Engineer: The target is gamma-glutamylcyclotransferase from Paenibacillus: MISVFVYGTLLVGESNHYVVEPYLLSVTTGAVRGSLYQVGDYPALALPAEPDDERIVIGEWLKVTEEGLSAMDILEDYYGPGQTNEYERVWIRDRNGLHEGWVYIWTDVSGLTEITSGSWKAR

The starting antibody Fv, numbered sequentially along each chain, is: VH: QITLKESGPTLVKPTQTLTLTCTFSGFSLSTRGQFVSWIRQPPGKALEWLASINRNDKKFYNPSLKSRLTVTKDTSKNQVVLTMTNMDPVDTATYYCARMYGLRLDYWGQGTLVTVSS VL: DIQMTQSPSSLSTSVGDRVTITCRASQDIYKLLAWYQQKPGKAPKLLIYDASRLQSGVASRFSGSGSGTDFTFTISSLQPEDVATYFCQQAYIQEATFGQGTKLEIK

Predicted complex (target, then binder):
Amino acid sequence: MISVFVYGTLLVGESNHYVVEPYLLSVTTGAVRGSLYQVGDYPALALPAEPDDERIVIGEWLKVTEEGLSAMDILEDYYGPGQTNEYERVWIRDRNGLHEGWVYIWTDVSGLTEITSGSWKAR
Amino acid sequence: QITLKESGPTLVKPTQTLTLTCTFSGFSLSTRGQFVSWIRQPPGKALEWLASINRNDKKFYNPSLKSRLTVTKDTSKNQVVLTMTNMDPVDTATYYCARMYGLRLDYWGQGTLVTVSS
Amino acid sequence: DIQMTQSPSSLSTSVGDRVTITCRASQDIYKLLAWYQQKPGKAPKLLIYDASRLQSGVASRFSGSGSGTDFTFTISSLQPEDVATYFCQQAYIQEATFGQGTKLEIK
Repeated sequence: MISVFVYGTLLVGESNHYVVEPYLLSVTTGAVRGSLYQVGDYPALALPAEPDDERIVIGEWLKVTEEGLSAMDILEDYYGPGQTNEYERVWIRDRNGLHEGWVYIWTDVSGLTEITSGSWKAR
Repeated sequence: QITLKESGPTLVKPTQTLTLTCTFSGFSLSTRGQFVSWIRQPPGKALEWLASINRNDKKFYNPSLKSRLTVTKDTSKNQVVLTMTNMDPVDTATYYCARMYGLRLDYWGQGTLVTVSS
Repeated sequence: DIQMTQSPSSLSTSVGDRVTITCRASQDIYKLLAWYQQKPGKAPKLLIYDASRLQSGVASRFSGSGSGTDFTFTISSLQPEDVATYFCQQAYIQEATFGQGTKLEIK
């Protein structure tokens, strides 16, 4: 059972949720430290640049099978550490201290428009 | 209504370079999570995957053929091109392009037979 | 390289019979296995993905099971139109590999 924080098109009710739906074991609302940016028709999360960056991204913790993680990696164009990837997959904790797991991020969001609400659904 | 179609020469001489074009419709390589793949099948034999390419120009090649293969794309034309160098009679096969989704091949072209002979 | 070994290589049976074909992977691929049907002179058609999930539009007499390294494909009641060659494929890594195929014929 694998936990993944999602915040964009993989959210329940969003355009790519069907990618993970066959492998989905549970969904829980969550929030992580970070900032959210518009990348065309989908978002990217950036980790806090500094310890005092208090911005929050709203999303969902998905518990999925190994097949589900593989499907998400393909969607996010992630092929492992040190590879040429669009998204990097890193470990993160929810602000509530009760959830931890994987998240897909961009390491460089230069020139992108911030989604200042921190919420893809509320954008 | 997803369709793919292979085009290119049906007869190639030994040592020549094969160039095949896959033209597809009903989906776009600009969409995330999809590859276009090339697969071949010698007459009466098993399928052999050759190459795959996605929207971000990420390319994968069959390791045993990697030095002979190049795959490229033109997203605006919905086309993917396979180039295979130094053709040999053992490369005689039907060549397919297919959409790869979730690493499975859910839509296939009709295939094109390429014969390599003098 | 993940090698796929398929058994039997050919099978001849009667309309209405249950057909079983097996596929073994050289390493753990979880449930990331697909089955294809190829009729003579035609391109392969995806029947089953993720070991047991039917592709849209595929008849319910086709089924699959297994995980890890050992997988089974079943036709519950053979129909005349099921004469074909059947292939398994690991869908675990980008470098797709296929079984050698099982040729299914009707007596």

Analyst: All structures and binding effects here come from computation, not measurement.

Engineer: What happens with heavy-chain G to D at position 33 plus light-chain D to R at position 50?

Analyst: Heavy-chain G33, in CDR-H1, grazes target I74 and L75, while light-chain D50, in CDR-L2, rests against target Y23 and hydrogen-bonds to it. Predicted affinity falls sharply, and the mutant cannot be placed reliably. A charge beside hydrophobic residues or a lost hydrogen bond could be responsible. The starting design remains the template.

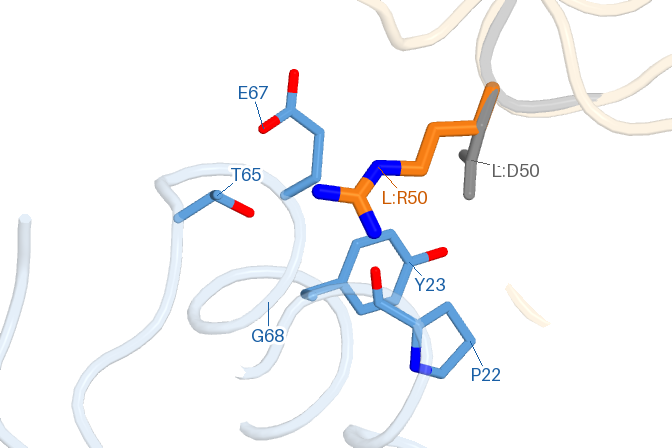
Light-chain D to R at position 50 is overlaid on the earlier pose near target P22, Y23 and E67, with the old side chain gray, the new one orange and target residues blue. Dashes in these pictures mark polar contacts in a single prediction; the description keeps to bonds found in a majority of the models.

Engineer: And heavy-chain R to K at position 32?

Analyst: This CDR-H1 arginine hydrogen-bonds to target T9, lies against Y42 and L75, and forms a salt bridge with E76. With lysine, predicted affinity is far lower, and no dependable binding mode emerges. Positive charge alone seems insufficient; the site probably needs arginine's reach and its flat, hydrogen-bonding guanidinium group.

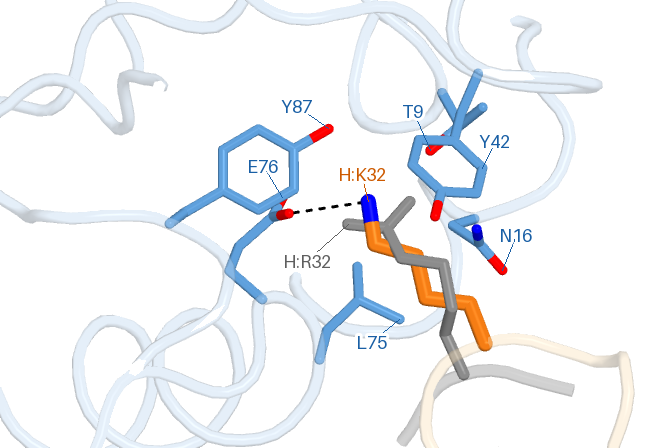
Heavy-chain R to K at position 32 is shown with target T9, Y42, L75 and E76.

Engineer: What about heavy-chain G to I at position 102 with R to N at position 104?

Analyst: Both sit in CDR-H3, where G102 brushes target I74 and R104 just reaches target Y23. Predicted affinity rises, and this mutant becomes the template. Heavy-chain I102 settles against target A71 and I74, while N104 makes no lasting contact. Covering that hydrophobic helical surface is a plausible reason, though the two substitutions' effects cannot be separated.

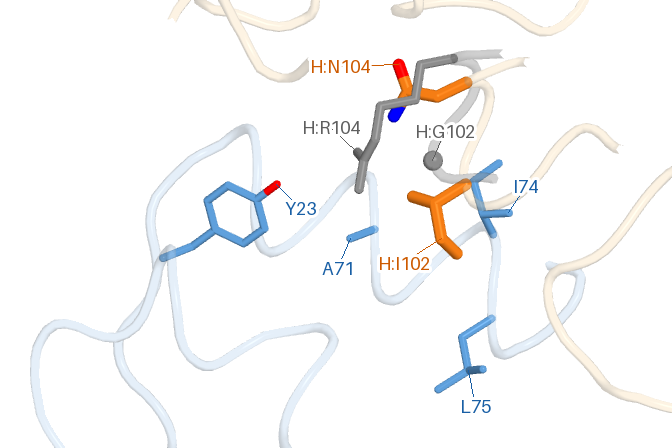
Heavy-chain G to I at position 102 and R to N at position 104 appear with target Y23, A71, I74 and L75.

Engineer: How does light-chain R to Y at position 53 fare?

Analyst: In the template, this CDR-L2 arginine leans on target P22 and hydrogen-bonds to its backbone. Predicted affinity is lower, so arginine stays. Tyrosine keeps the proline contact but loses the hydrogen bond, which likely accounts for the cost.

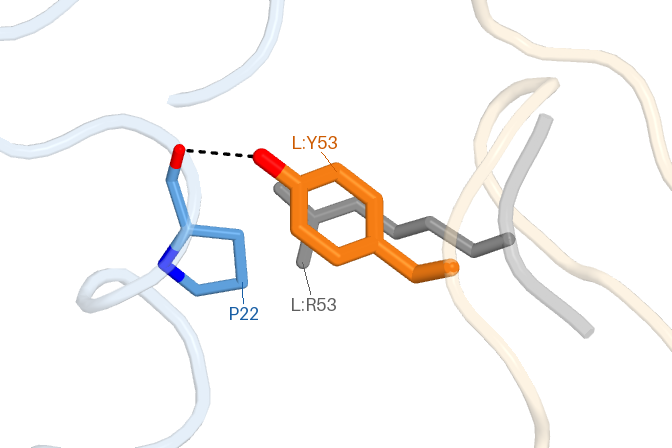
Light-chain R to Y at position 53 is shown beside target P22.

Engineer: What does heavy-chain G to M at position 33 do?

Analyst: The glycine has only marginal contact with target I74 and L75. Predicted affinity falls, although methionine reaches target V19, I74 and L75. Heavy-chain R32 trades its hydrogen bond to target T9 for one to the L75 backbone, heavy-chain R55 loses its bond to target Y42, and light-chain Y30 leaves target E67. The added bulk appears to disturb the surrounding fit, and glycine stays.

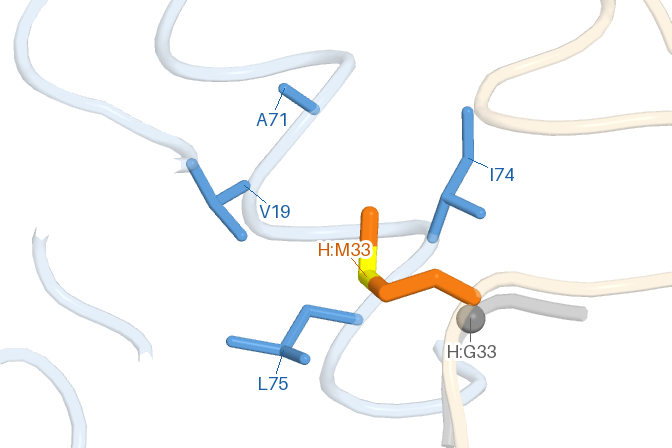
Heavy-chain G to M at position 33 appears among target V19, A71, I74 and L75.

Engineer: And heavy-chain N to K at position 54 with L to M at position 103?

Analyst: N54, in CDR-H2, hydrogen-bonds to target D77, and L103, in CDR-H3, sits against target I74. There is a large fall in predicted affinity, with no trustworthy pose. Lysine may be too long to reproduce asparagine's bond despite its complementary charge, but methionine could also contribute.

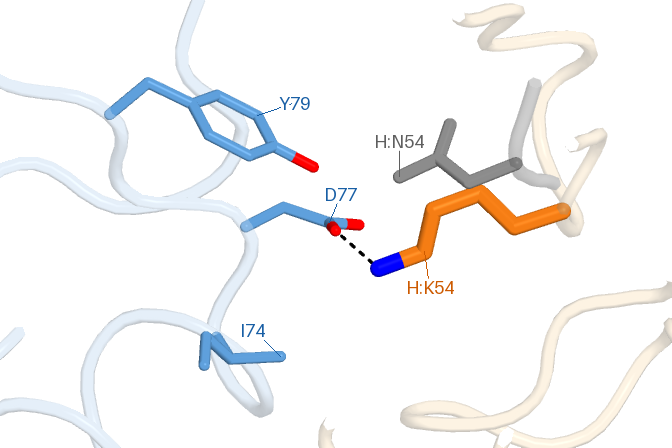
Heavy-chain N to K at position 54 is drawn with target I74, D77 and Y79.

Engineer: Suppose heavy-chain F to W at position 60 accompanies light-chain R to Y at position 53?

Analyst: Heavy-chain F60, in CDR-H2, lies against target Y79, and light-chain R53 holds target P22. Predicted affinity is much lower, and the binder's placement is uncertain. The light-chain substitution costs less alone, suggesting that the larger tryptophan fits poorly beside Y79.

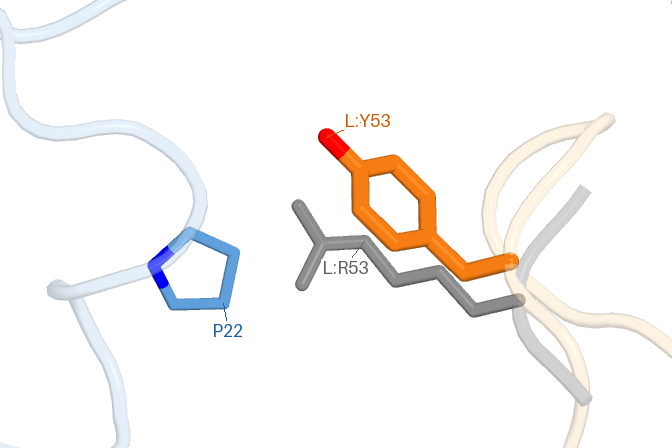
Light-chain R to Y at position 53 is drawn next to target P22.

Engineer: What about heavy-chain K to L at position 58?

Analyst: This CDR-H2 lysine also rests on target Y79. Predicted affinity falls steeply, leaving no reliable complex to inspect. Branched leucine may be a poor replacement for a flexible, charged side chain beside this polar loop, though the Y79 contact alone does not explain so large a loss.

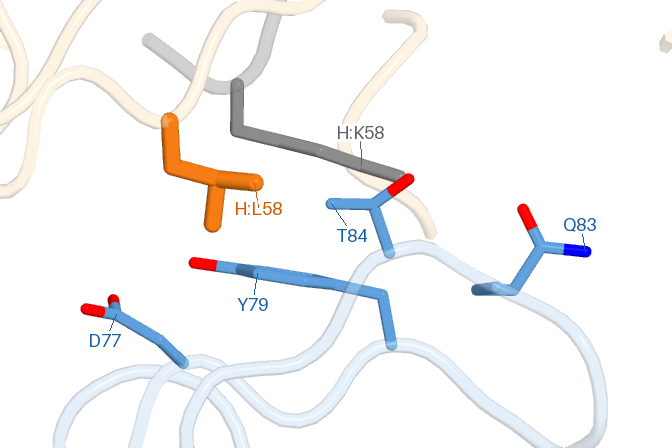
Heavy-chain K to L at position 58 is shown with target D77, Y79, Q83 and T84.

Engineer: How about heavy-chain R to Y at position 32 and K to R at position 58?

Analyst: R32 engages target T9, Y42, L75 and E76, while K58 meets target Y79. The mutant has far lower predicted affinity and no well-defined pose. Tyrosine cannot form the E76 salt bridge, a likely cost, but the effect of arginine at position 58 remains unresolved.

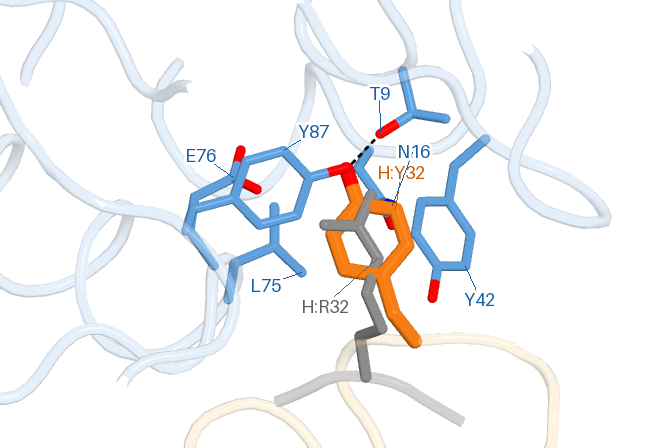
Heavy-chain R to Y at position 32 appears with target T9, Y42, L75 and E76.

Engineer: What follows from heavy-chain L to I at position 103 plus light-chain Q to S at position 94?

Analyst: Heavy-chain L103 contacts target I74, and light-chain Q94, in CDR-L3, skims target I74 and Y79. Predicted affinity is lower, so neither substitution is kept. The isoleucine only grazes I74, and the serine has no persistent contact. Both changes seem to loosen the packing around that residue.

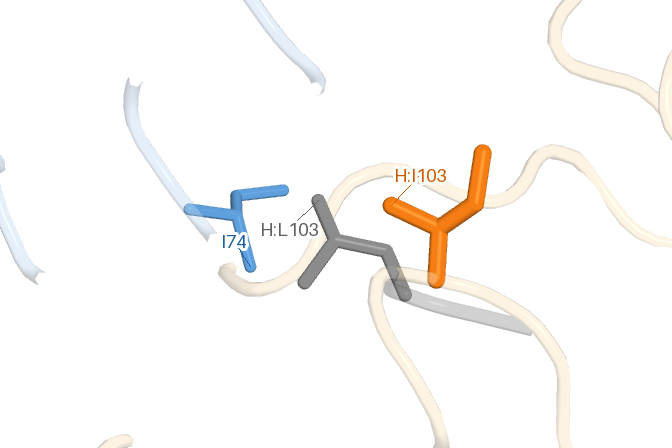
Heavy-chain L to I at position 103 is shown beside target I74.

Engineer: And heavy-chain Y to V at position 101 with I to G at position 102?

Analyst: In CDR-H3, Y101 hydrogen-bonds to target Y18, and I102 covers target A71 and I74. Predicted affinity falls a long way, and the binding geometry is unresolved. Glycine presumably gives up the hydrophobic packing and makes the loop more flexible, while valine may add its own penalty.

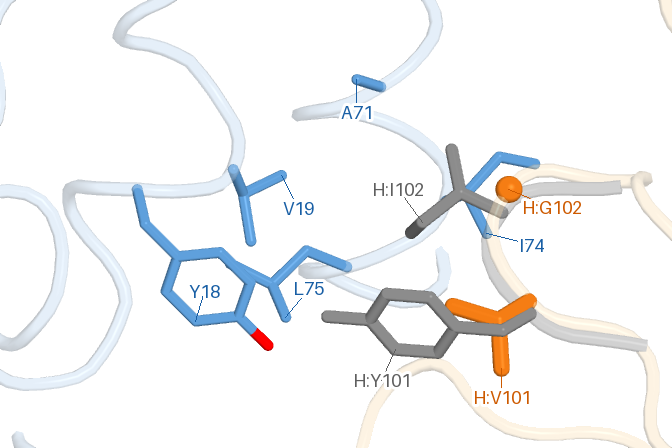
Heavy-chain Y to V at position 101 and I to G at position 102 are overlaid on the earlier pose near target Y18, A71 and I74.

Engineer: What if heavy-chain K to L at position 58 comes with F to I at position 60?

Analyst: Both template residues lie against target Y79. Predicted affinity is far lower, with no credible pose. Leucine at position 58 already carries a large cost alone, so this shows only that isoleucine at position 60 does not rescue it.

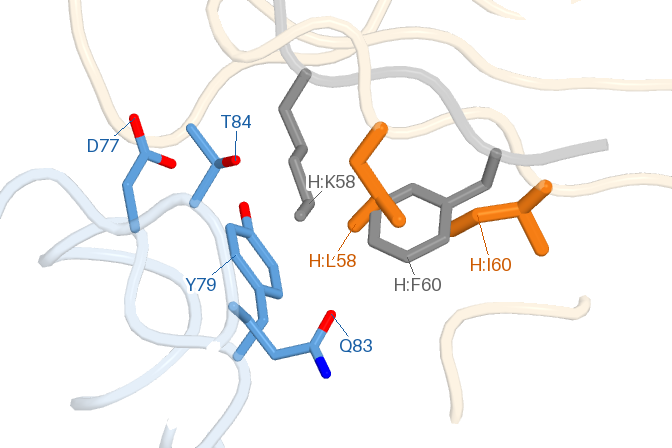
Heavy-chain K to L at position 58 and F to I at position 60 appear with target D77, Y79, Q83 and T84.

Engineer: How does light-chain K to H at position 31 compare?

Analyst: This CDR-L1 lysine touches target E67 and hydrogen-bonds to it through its own backbone. Predicted affinity is essentially unchanged, and the template keeps lysine. Histidine also hydrogen-bonds to E67, so one polar contact apparently stands in for another.

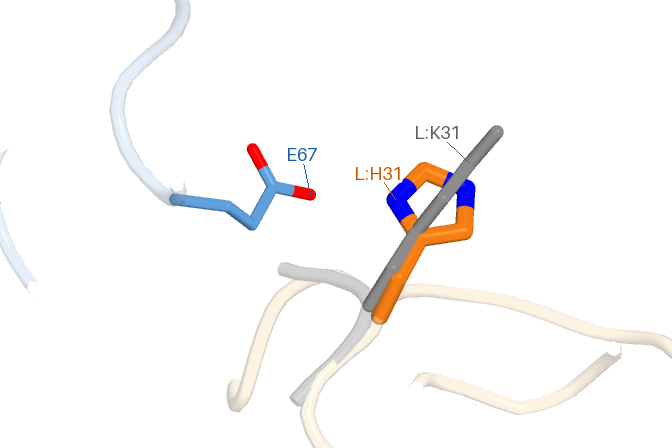
Light-chain K to H at position 31 is drawn with target E67.

Engineer: What about light-chain Q to I at position 94?

Analyst: The glutamine makes only glancing contact with target I74 and Y79. Predicted affinity is higher, making this mutant the template. Isoleucine fits against both residues, and its nonpolar side chain probably suits their aliphatic and aromatic surfaces better than an amide does.

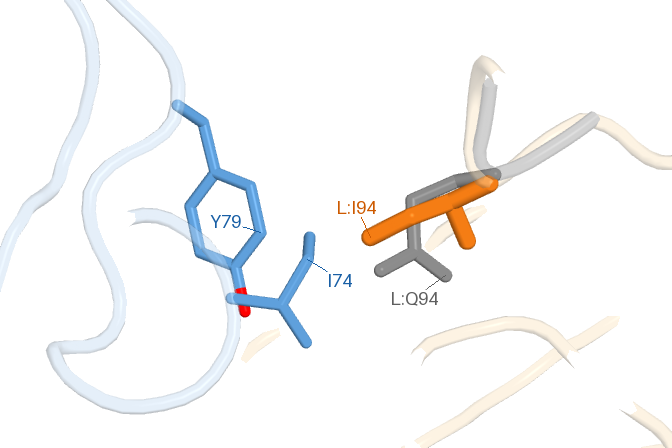
Light-chain Q to I at position 94 is shown with target I74 and Y79.

Engineer: And heavy-chain M to K at position 100 with Y to D at position 101?

Analyst: M100, in CDR-H3, has no consistent target contact, while Y101 hydrogen-bonds to target Y18. Predicted affinity rises, and both substitutions enter the template. K100 only brushes target I74, as D101 does target Y18. However, heavy-chain I102 gains target V19 and L75, heavy-chain F35 shifts from target Y79 to I74, and heavy-chain L103 leaves I74. The pair may act indirectly by reseating the loop, and neither can be credited alone.

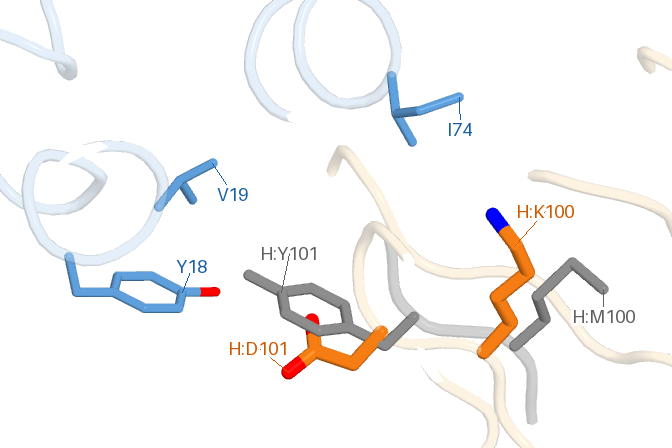
Heavy-chain M to K at position 100 and Y to D at position 101 appear with target Y18, V19 and I74.

Engineer: What happens with heavy-chain N to R at position 54?

Analyst: The asparagine now hydrogen-bonds to target D77 and Y79. Predicted affinity falls, so the template stands. Arginine forms a salt bridge with D77 and bonds to Y79 and the I74 backbone, and heavy-chain D101 gains a bond to target Y18. Yet heavy-chain N56 loses its bonds to target D77 and E86. Disrupting that network seems to outweigh the gains.

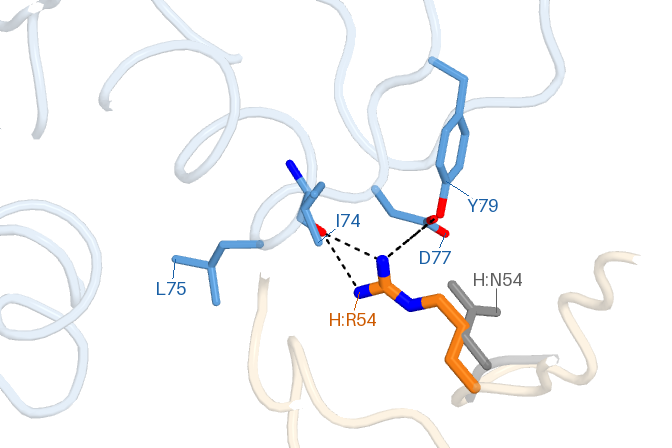
Heavy-chain N to R at position 54 is drawn with target I74, L75, D77 and Y79.

Engineer: Which design is best overall?

Analyst: It carries heavy-chain K100, D101, I102 and N104, plus light-chain I94. Its predicted affinity is far higher than the starting design's, and its interface is modelled with confidence: VH: QITLKESGPTLVKPTQTLTLTCTFSGFSLSTRGQFVSWIRQPPGKALEWLASINRNDKKFYNPSLKSRLTVTKDTSKNQVVLTMTNMDPVDTATYYCARKDILNLDYWGQGTLVTVSS VL: DIQMTQSPSSLSTSVGDRVTITCRASQDIYKLLAWYQQKPGKAPKLLIYDASRLQSGVASRFSGSGSGTDFTFTISSLQPEDVATYFCQQAYIIEATFGQGTKLEIK

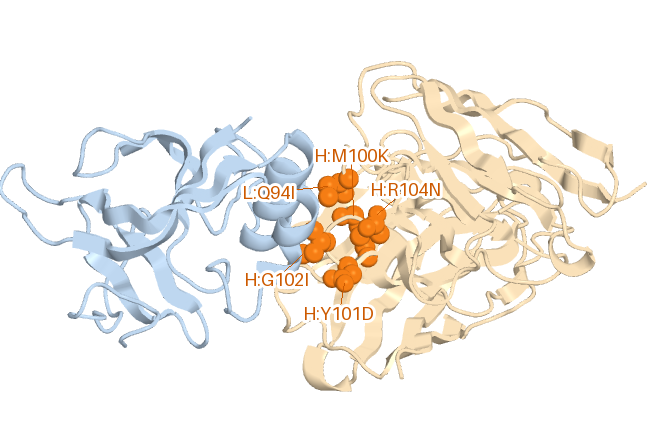
The whole final complex shows the target in pale blue and the binder in pale orange, with side chains that differ from the start as orange spheres.

Engineer: What does this target want from a binder?

Analyst: The predictions favor hydrophobic coverage around target I74. Heavy-chain I102 spans target V19, A71, I74 and L75, supported by heavy-chain F35 and L103, while light-chain I94 bridges target I74 and Y79.

Around that patch, they favor specific polar partners: arginine at heavy-chain 32 for target T9 and E76, short amides at heavy-chain 54 and 56 for target D77, and heavy-chain R55 for target Y42 and E86. Heavy-chain K58 and aromatic F60 flank target Y79, with the lysine also bonding to the target T84 backbone. Light-chain D50 and R53 hold target Y23 and P22, while light-chain 31 accepts lysine or histidine.

They argue against replacing heavy-chain R32 even with lysine, adding bulk at heavy-chain 33, lengthening heavy-chain 54, or placing leucine at heavy-chain 58 or tyrosine at light-chain 53. Extra contacts appear to raise predicted affinity when they leave the surrounding polar anchors in place.